Side-chain choices for a nanobody against nucleoside 2-deoxyribosyltransferase

The target, nucleoside 2-deoxyribosyltransferase: MKKIYISGKITNNANYKADFEAAELALKIAGFQPVNPAEEHLPDGATWADYMRHDIKLLCDCDAIYMLNGWRESAGAKIEHKLARDLGIEIIYEIKKPVYNTEYRHAQYMKNREEINRKARARYRAKCGIKAIKEAE

The starting nanobody: QVQLQESGGGLVQSGGSLRLSCAASRNISNFNGVGWYRQAPGNQRELVASITNNGTIMYVDSVKGRFTISRDIAENTVYLQMNSLNPEDTAVYYCKGYLLRSSGLYSYWGKGTQVTVSS

Co-folded model of the target and the binder:
Amino acid sequence: MKKIYISGKITNNANYKADFEAAELALKIAGFQPVNPAEEHLPDGATWADYMRHDIKLLCDCDAIYMLNGWRESAGAKIEHKLARDLGIEIIYEIKKPVYNTEYRHAQYMKNREEINRKARARYRAKCGIKAIKEAE
Amino acid sequence: QVQLQESGGGLVQSGGSLRLSCAASRNISNFNGVGWYRQAPGNQRELVASITNNGTIMYVDSVKGRFTISRDIAENTVYLQMNSLNPEDTAVYYCKGYLLRSSGLYSYWGKGTQVTVSS
């Protein structure tokens, strides 16, 4: 079973426990063994560097790293990301939502007036009447 | 383009049974795992049961012995058989599929199906 280290923003993130727990659950359901560093407790007086050293040991025992959204805002997660890249540890990114082009169609209206003005969908004015699109893929 | 659609919800008396279906638009065996979740009014969405591609099954304690998750690859469907229902099981039930691709771990929600258990 592939062991996957969860990496993300903990400092200045009031929801970090919930974020890491959700990631842990997602990895379990996907058939992996998560390693959740947010559950680690070091002795009182442990510094940020003490936690980083501990977490790096956990990461080095893993087959992959799972990068949560917002990881680029975390000094610790950026260190872990670079280490994984340099050591050849697989990097997996969190994709919170599928790419849907729902809002994209309204932006395309303004950008692409000639196509929108062809009014093939003019009869659907009531559903776009506003407020509030699939040439899909 | 992966789509999930739940069905089988409805109104049932306490002690009754329902079978929920989660139909996939593509081959269901391509998912690394599928989970059933539920959300009662005023609560957060919570896991109920899950099944991995290799057949590992998990249940939360409140449904063990009453609910059974299964899948039928030929029908592209994951099922949740719910027996001995009680009013505390009243919720919108959602399926969620997990798919690992080279770009990351994707998840897909269905739209949900209402289950109401009357006294």
């Amino acid at each position: 079973m592939k062991k996957i280290y969860i990496s993300g923003k903990i400092t200045n993130n009031a929801n970090y426990k919930a974020d890491f727990e959700a990631a842990e659950l997602a990895l379990k359901i996907a058939g992996f063994q998560p390693v959740n560093p947010a559950e680690e407790h070091l002795p009182d007086g442990a510094t940020w560097a003490d936690y980083m050293r501990h977490d790096i040991k956990l990461l080095c025992d893993c087959d992959a790293i799972y990068m949560l959204n917002g990881w680029r805002e975390s000094a610790g997660a950026k260190i872990e990301h670079k280490l994984a890249r340099d050591l050849g540890i697989e990097i997996i990114y969190e994709i919170k939502k599928p790419v849907y082009n729902t809002e994209y169609r309204h932006a395309q209206y303004m950008k692409n007036r000639e196509e929108i003005n062809r009014k093939a969908r003019a009869r659907y004015r009531a559903k776009c009447g506003i407020k509030a699109i699939k040439e899909a893929e | 383009q992966v789509q999930l659609q739940e069905s089988g919800g409805g109104l049932v008396q306490s002690g009754g049974s329902l079978r929920l279906s989660c139909a996939a638009s593509r081959n269901i065996s391509n998912f690394n795992g599928v989970g059933w979740y539920r959300q009662a009014p005023g609560n957060q969405r919570e896991l109920v049961a899950s099944i991995t591609n290799n057949g590992t099954i998990m249940y939360v304690d409140s449904v063990k012995g009453r609910f059974t998750i299964s899948r039928d690859i030929a029908e592209n469907t994951v099922y949740l058989q719910m027996n001995s229902l009680n009013p505390e099981d009243t919720a919108v039930y959602y399926c969620k599929g997990y798919l690992l691709r080279s770009s990351g771990l994707y998840s897909y929600w269905g739209k949900g199906t209402q289950v109401t258990v009357s006294s």

The site combined a target helix, Leu25 to Ala30, and the following Gly31 and Phe32 with strand residues Tyr66 and Ile91 to Tyr93, plus Ile95 in a loop. The nanobody's Leu47, Ser50, Thr52, Met58 and Tyr98 surrounded target Ile29, while its CDR3 loop ran along the strand. Numbering is sequential along each chain, not by an antibody scheme. All structures and binding effects here were computed, and confirming them would take experiments.

The first candidate, Tyr98Arg, was predicted to destabilize the complex severely. This CDR3 tyrosine had rested against target Ala26 and Ile29, and with arginine no reliable binding mode emerged. A charged group probably suited that nonpolar helix face poorly. The starting design remained the incumbent.

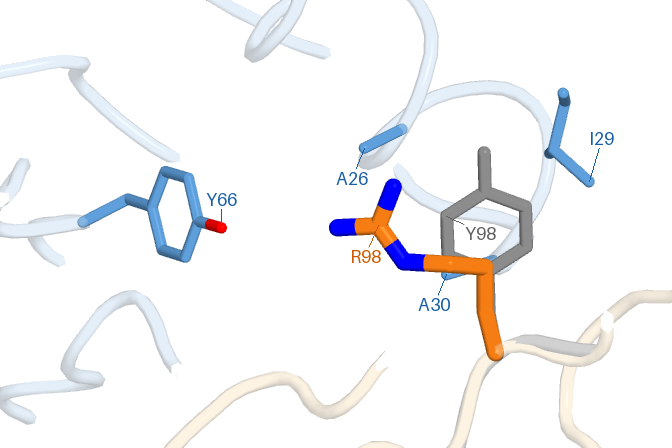
Tyr98Arg on the earlier pose, with the old side chain gray, the new one orange, and target Ala26, Ile29, Ala30 and Tyr66 blue. The close-ups each come from a single predicted structure, whose polar contacts are dashed; some don't hold up in repeat predictions, and the text doesn't count them.

Thr56Lys with Ser103Gly was predicted to improve binding, and this candidate became the incumbent. In CDR2, Thr56 had made no lasting contact, whereas lysine grazed target Met1. In CDR3, Ser103 had only brushed target Tyr93 and Ile95, but glycine formed a backbone hydrogen bond with Tyr93 as the pose shifted. Closer pairing with the strand may have helped, though neither mutation was tested alone.

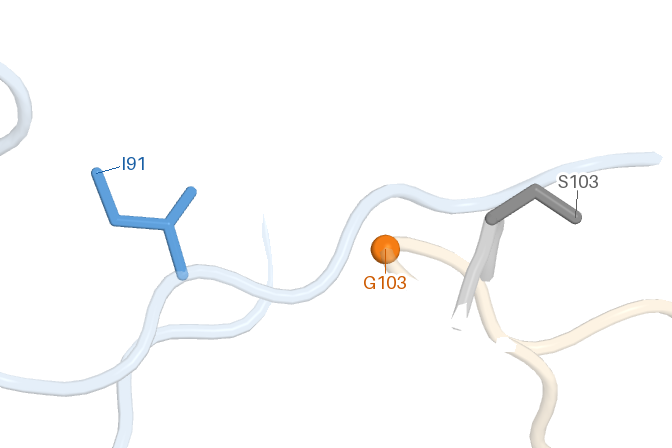
Ser103Gly beside target Ile91.

Combining Gly35Asn and Tyr98His was predicted to impair binding sharply. Gly35 in CDR1 had just reached target Ile29, which Tyr98 also covered, and the mutant could not be placed with confidence. Asparagine may have crowded the helix, or the smaller, more polar histidine may have covered it less well.

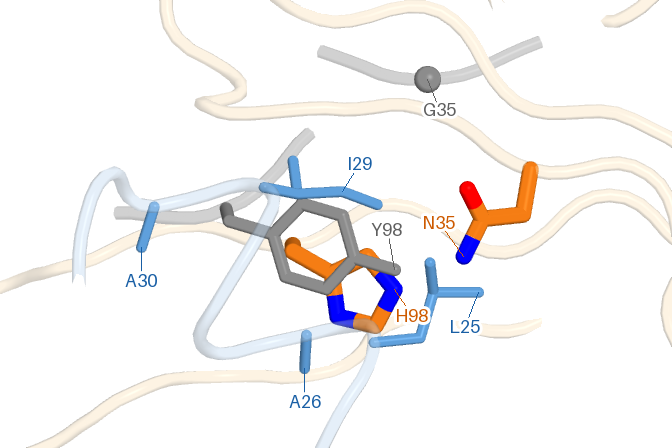
Gly35Asn and Tyr98His with target Leu25, Ala26, Ile29 and Ala30.

For Tyr106Phe with Tyr108Asp, both in CDR3, the prediction was a much less stable complex. Tyr106 had lain against target Ile95 and Lys97, and phenylalanine kept only Ile95. Asp108 retained its predecessor's contact with target Lys97 and added Pro98 in a shifted pose. An acid near a lysine looks attractive, but it apparently could not offset losing the hydroxyl at 106 or the ring at 108.

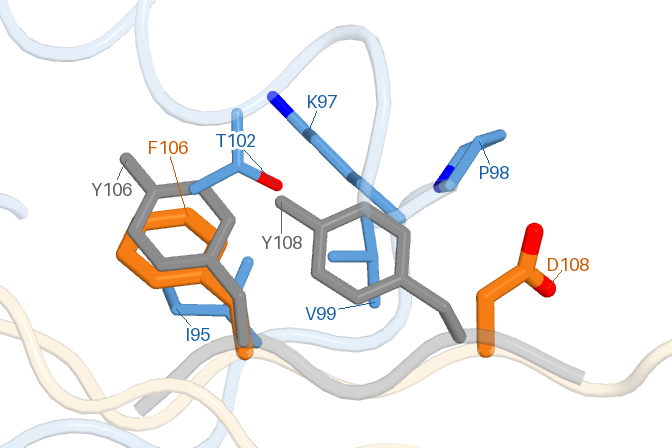
Tyr106Phe and Tyr108Asp on the new pose, near target Ile95, Lys97 and Pro98.

Thr52Ser plus Tyr106Gln was predicted to destabilize the complex greatly. Position 52 in CDR2 skimmed the end of the target helix with either residue. Gln106 held target Ile95 but lost Lys97. Elsewhere, binder Leu105 and Ser107 lost their backbone hydrogen bonds to target Ile95, and binder Tyr108 left Lys97. This suggested that the ring at 106 had helped to align the surrounding loop.

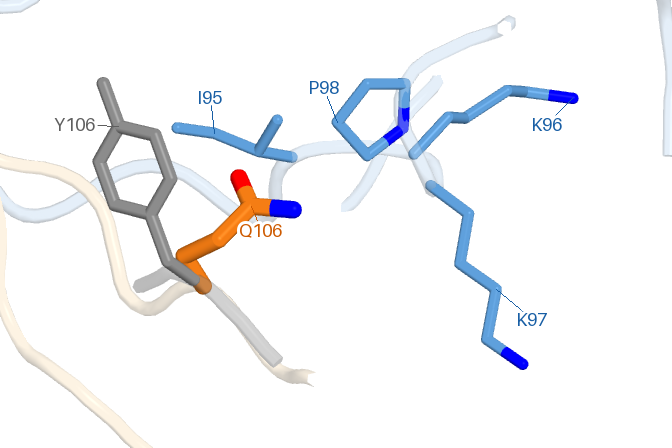
Tyr106Gln on the new pose, alongside target Ile95, Lys96, Lys97 and Pro98.

With Gly103Tyr and Ser107Trp, predicted binding was badly impaired. Both original residues had hydrogen-bonded through the backbone, Gly103 to target Tyr93 and Ser107 to target Ile95 and Lys97. The candidate had no convincing pose, perhaps because large rings obstructed the close approach that backbone pairing needs.

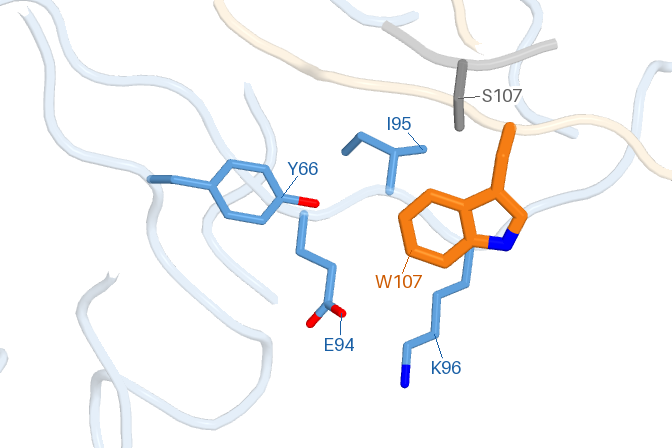
Ser107Trp with target Tyr66, Glu94, Ile95 and Lys96.

Gly35Phe and Gly103Val together were predicted to destabilize the complex heavily. The glycines had sat by target Ile29 and Tyr93, respectively, and without them the nanobody's placement became uncertain. There may have been no room for a ring at 35, although branched valine could also have strained CDR3.

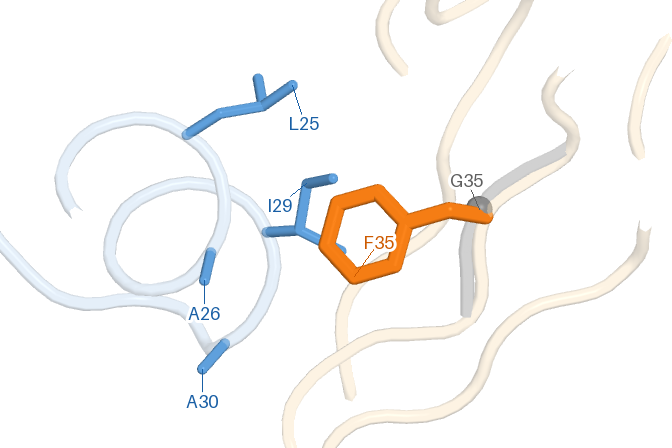
Gly35Phe on the earlier pose, facing target Leu25, Ala26, Ile29 and Ala30.

Next came Tyr98Leu with Tyr108Ser, which was predicted to impair binding severely. The mutations removed one ring from target Ala26 and Ile29 and another from target Lys97, leaving no dependable pose. Hydrophobicity alone may not have sufficed at 98, but the accompanying serine prevented a firm conclusion.

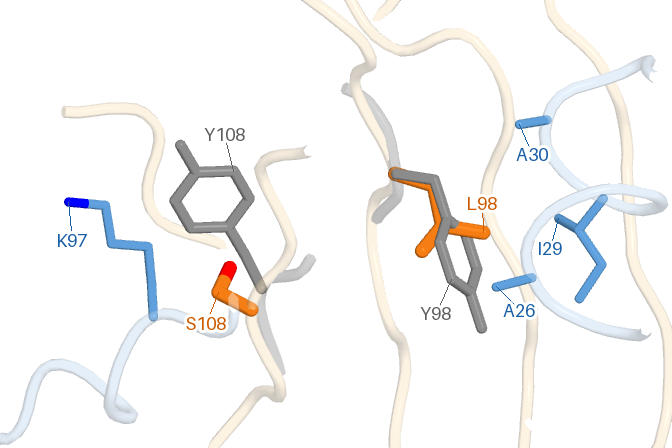
Tyr98Leu and Tyr108Ser on the earlier pose, with target Ala26, Ile29, Ala30 and Lys97.

On its own, Leu105Asp was predicted to destabilize the complex strongly. This CDR3 leucine had pressed its side chain against target Tyr66 while its backbone bonded to target Tyr93 and Ile95. Aspartate gave no credible arrangement, plausibly because burying a carboxylate in nonpolar surroundings is costly.

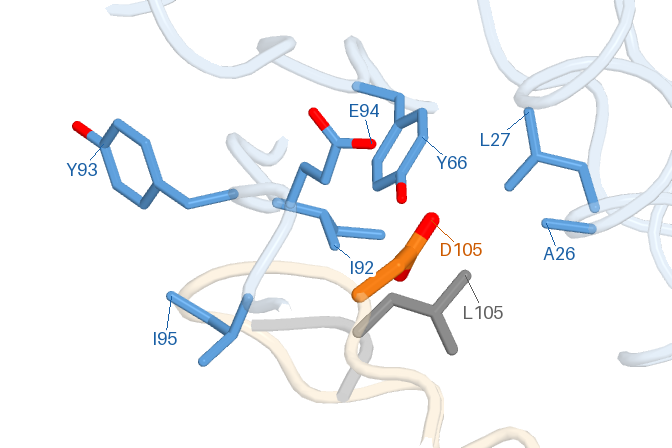
Leu105Asp on the earlier pose, among target residues including Tyr66, Ile92, Tyr93 and Ile95.

Asn54Gly with Gly103Ser was predicted to stabilize the complex, and both were carried forward. Position 54 in CDR2 made no persistent contact before or after. The restored Ser103 kept the backbone bond to target Tyr93 and added a hydrogen bond to the backbone of target Ile91, so glycine had not been essential for pairing. The gain could have come from that extra bond or from an easier CDR2 turn with glycine.

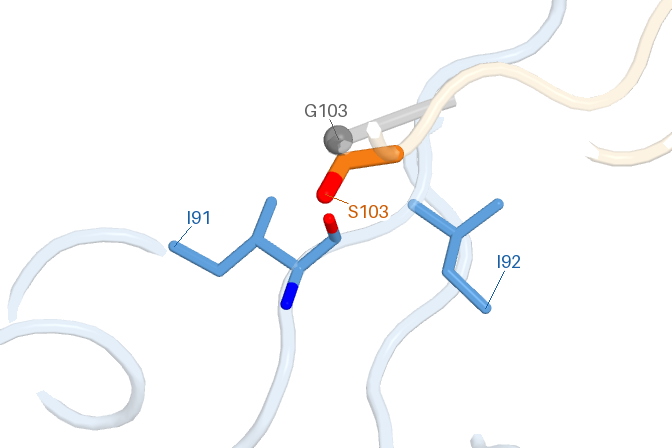
Gly103Ser next to target Ile91 and Ile92.

Leu105Thr, made on the new incumbent, was predicted to impair binding greatly. Leucine had contacted target Ala30 and Tyr66 while pairing with the target backbone, and threonine yielded no well-defined complex. Since a neutral residue also fared badly, aspartate's charge was probably only part of its problem, as both lacked leucine's nonpolar reach.

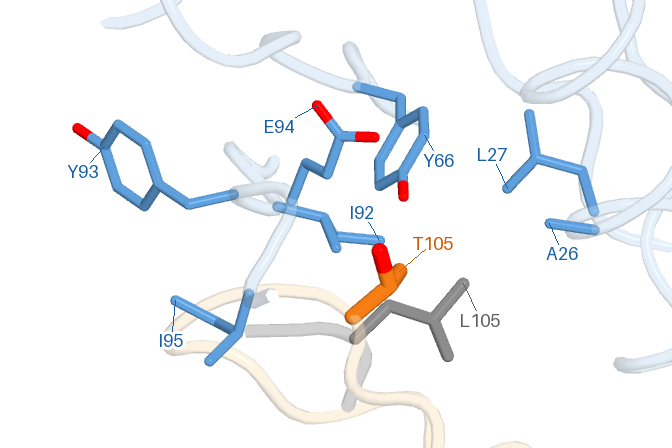
Leu105Thr on the earlier pose, with target residues including Tyr66, Ile92, Tyr93 and Ile95.

The pairing of Thr52Trp and Leu105Phe was predicted to destabilize the complex drastically. Thr52 had sat against target Gly31, and Leu105 between target Ala30 and Tyr66. With both enlarged, no trustworthy pose was found. Either ring could have overfilled its space, so phenylalanine could not be blamed alone.

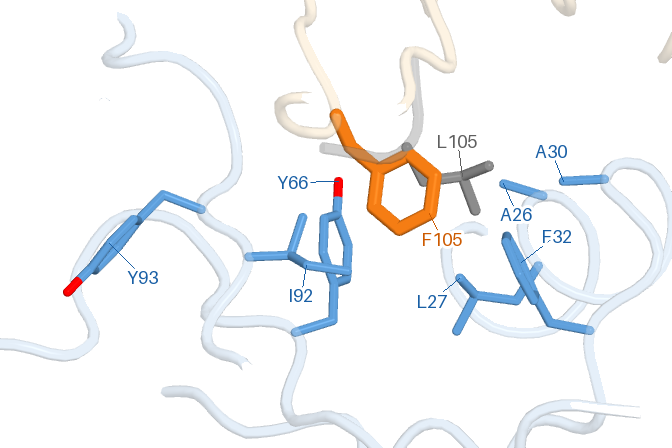
Leu105Phe amid target residues including Ala30, Phe32, Tyr66 and Ile92.

The single mutation Gly104Ile was predicted to improve binding and gave the next incumbent. This CDR3 glycine had made only glancing contact with target Ile92, Tyr93 and Ile95, whereas isoleucine settled against Ile95. Binder Ser103 lost its hydrogen bond to target Ile91, and binder Leu105 its backbone bond to target Ile95. The added hydrophobic contact apparently outweighed those losses.

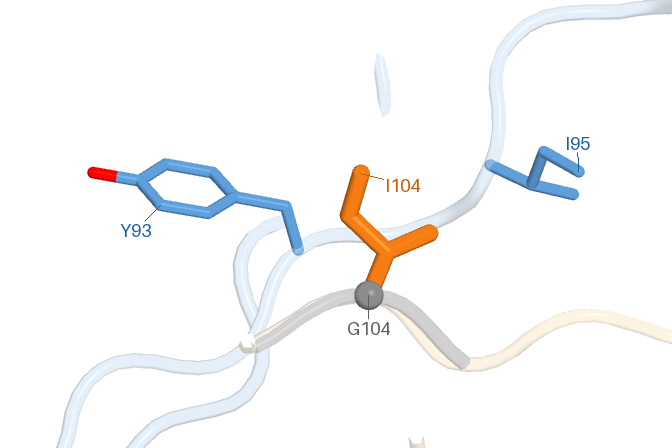
Gly104Ile on the new pose, beside target Tyr93 and Ile95.

Gly33Trp with Lys56Ile was predicted to impair binding by a wide margin. Gly33 in CDR1 had lightly touched target Ile29 and Ala30, and Lys56 had grazed target Met1. The candidate lacked a reliable pose. Tryptophan crowding the helix seemed the likelier cause, though the lost lysine may also have mattered.

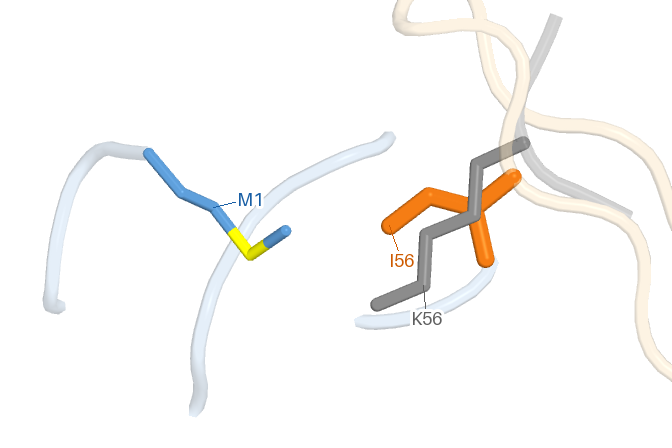
Lys56Ile on the earlier pose, near target Met1.

In CDR2, Ser50Ile plus Thr52Leu was predicted to destabilize the complex severely, leaving the incumbent unchanged. Ser50 had fitted against target Ile29 and Thr52 against target Gly31, but the mutant had no clear binding mode. Both replacements were more hydrophobic, yet their bulk probably held the nanobody off the helix.

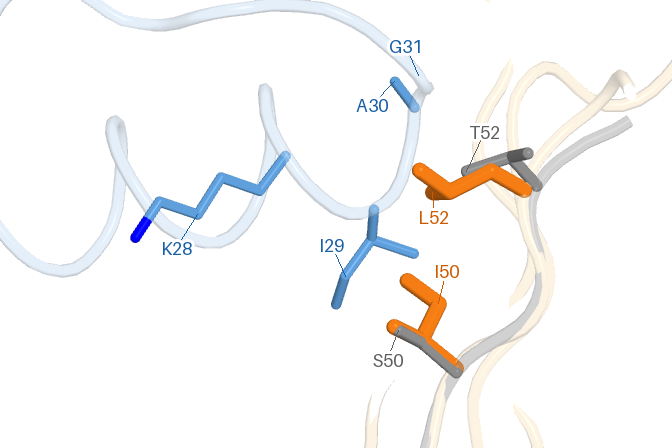
Ser50Ile and Thr52Leu on the earlier pose, with target Lys28, Ile29, Ala30 and Gly31.

The best design overall carried Asn54Gly, Thr56Lys and Gly104Ile, with position 103 back at its original serine. It had a confidently modelled interface and was predicted to bind far better than the start.

Its sequence: QVQLQESGGGLVQSGGSLRLSCAASRNISNFNGVGWYRQAPGNQRELVASITNGGKIMYVDSVKGRFTISRDIAENTVYLQMNSLNPEDTAVYYCKGYLLRSSILYSYWGKGTQVTVSS

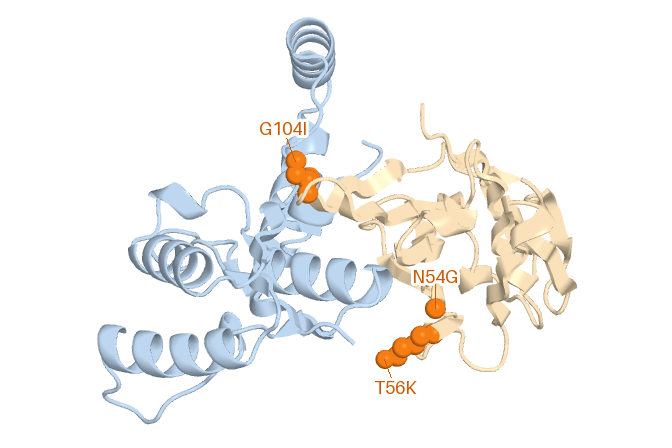
The final complex, with the target pale blue, the nanobody pale orange, and Asn54Gly, Thr56Lys and Gly104Ile marked by orange spheres.

At the target helix, the predictions favored a binder that enclosed Ile29 with its own Leu47, Ser50, Met58 and Tyr98. Every candidate that replaced Tyr98 fared far worse, as did every one that enlarged binder position 33, 35, 50 or 52, although only Tyr98Arg was tested alone. Gly54 and Lys56 arrived in favorable pairs, but their own contributions stayed unresolved.

Along the target strand, the predictions favored CDR3 backbone pairing with target Tyr93, a small serine or glycine at binder position 103, and well-fitted nonpolar or aromatic side chains: Leu100 on target Phe32 and Ile92, Leu105 on target Tyr66, and Ile104 and Tyr106 on target Ile95. They argued against short polar residues at 105 and, less directly, against bulk at 107 or replacing the tyrosines at 106 and 108. Added hydrophobic bulk was favored only at 104, where it could reach target Ile95.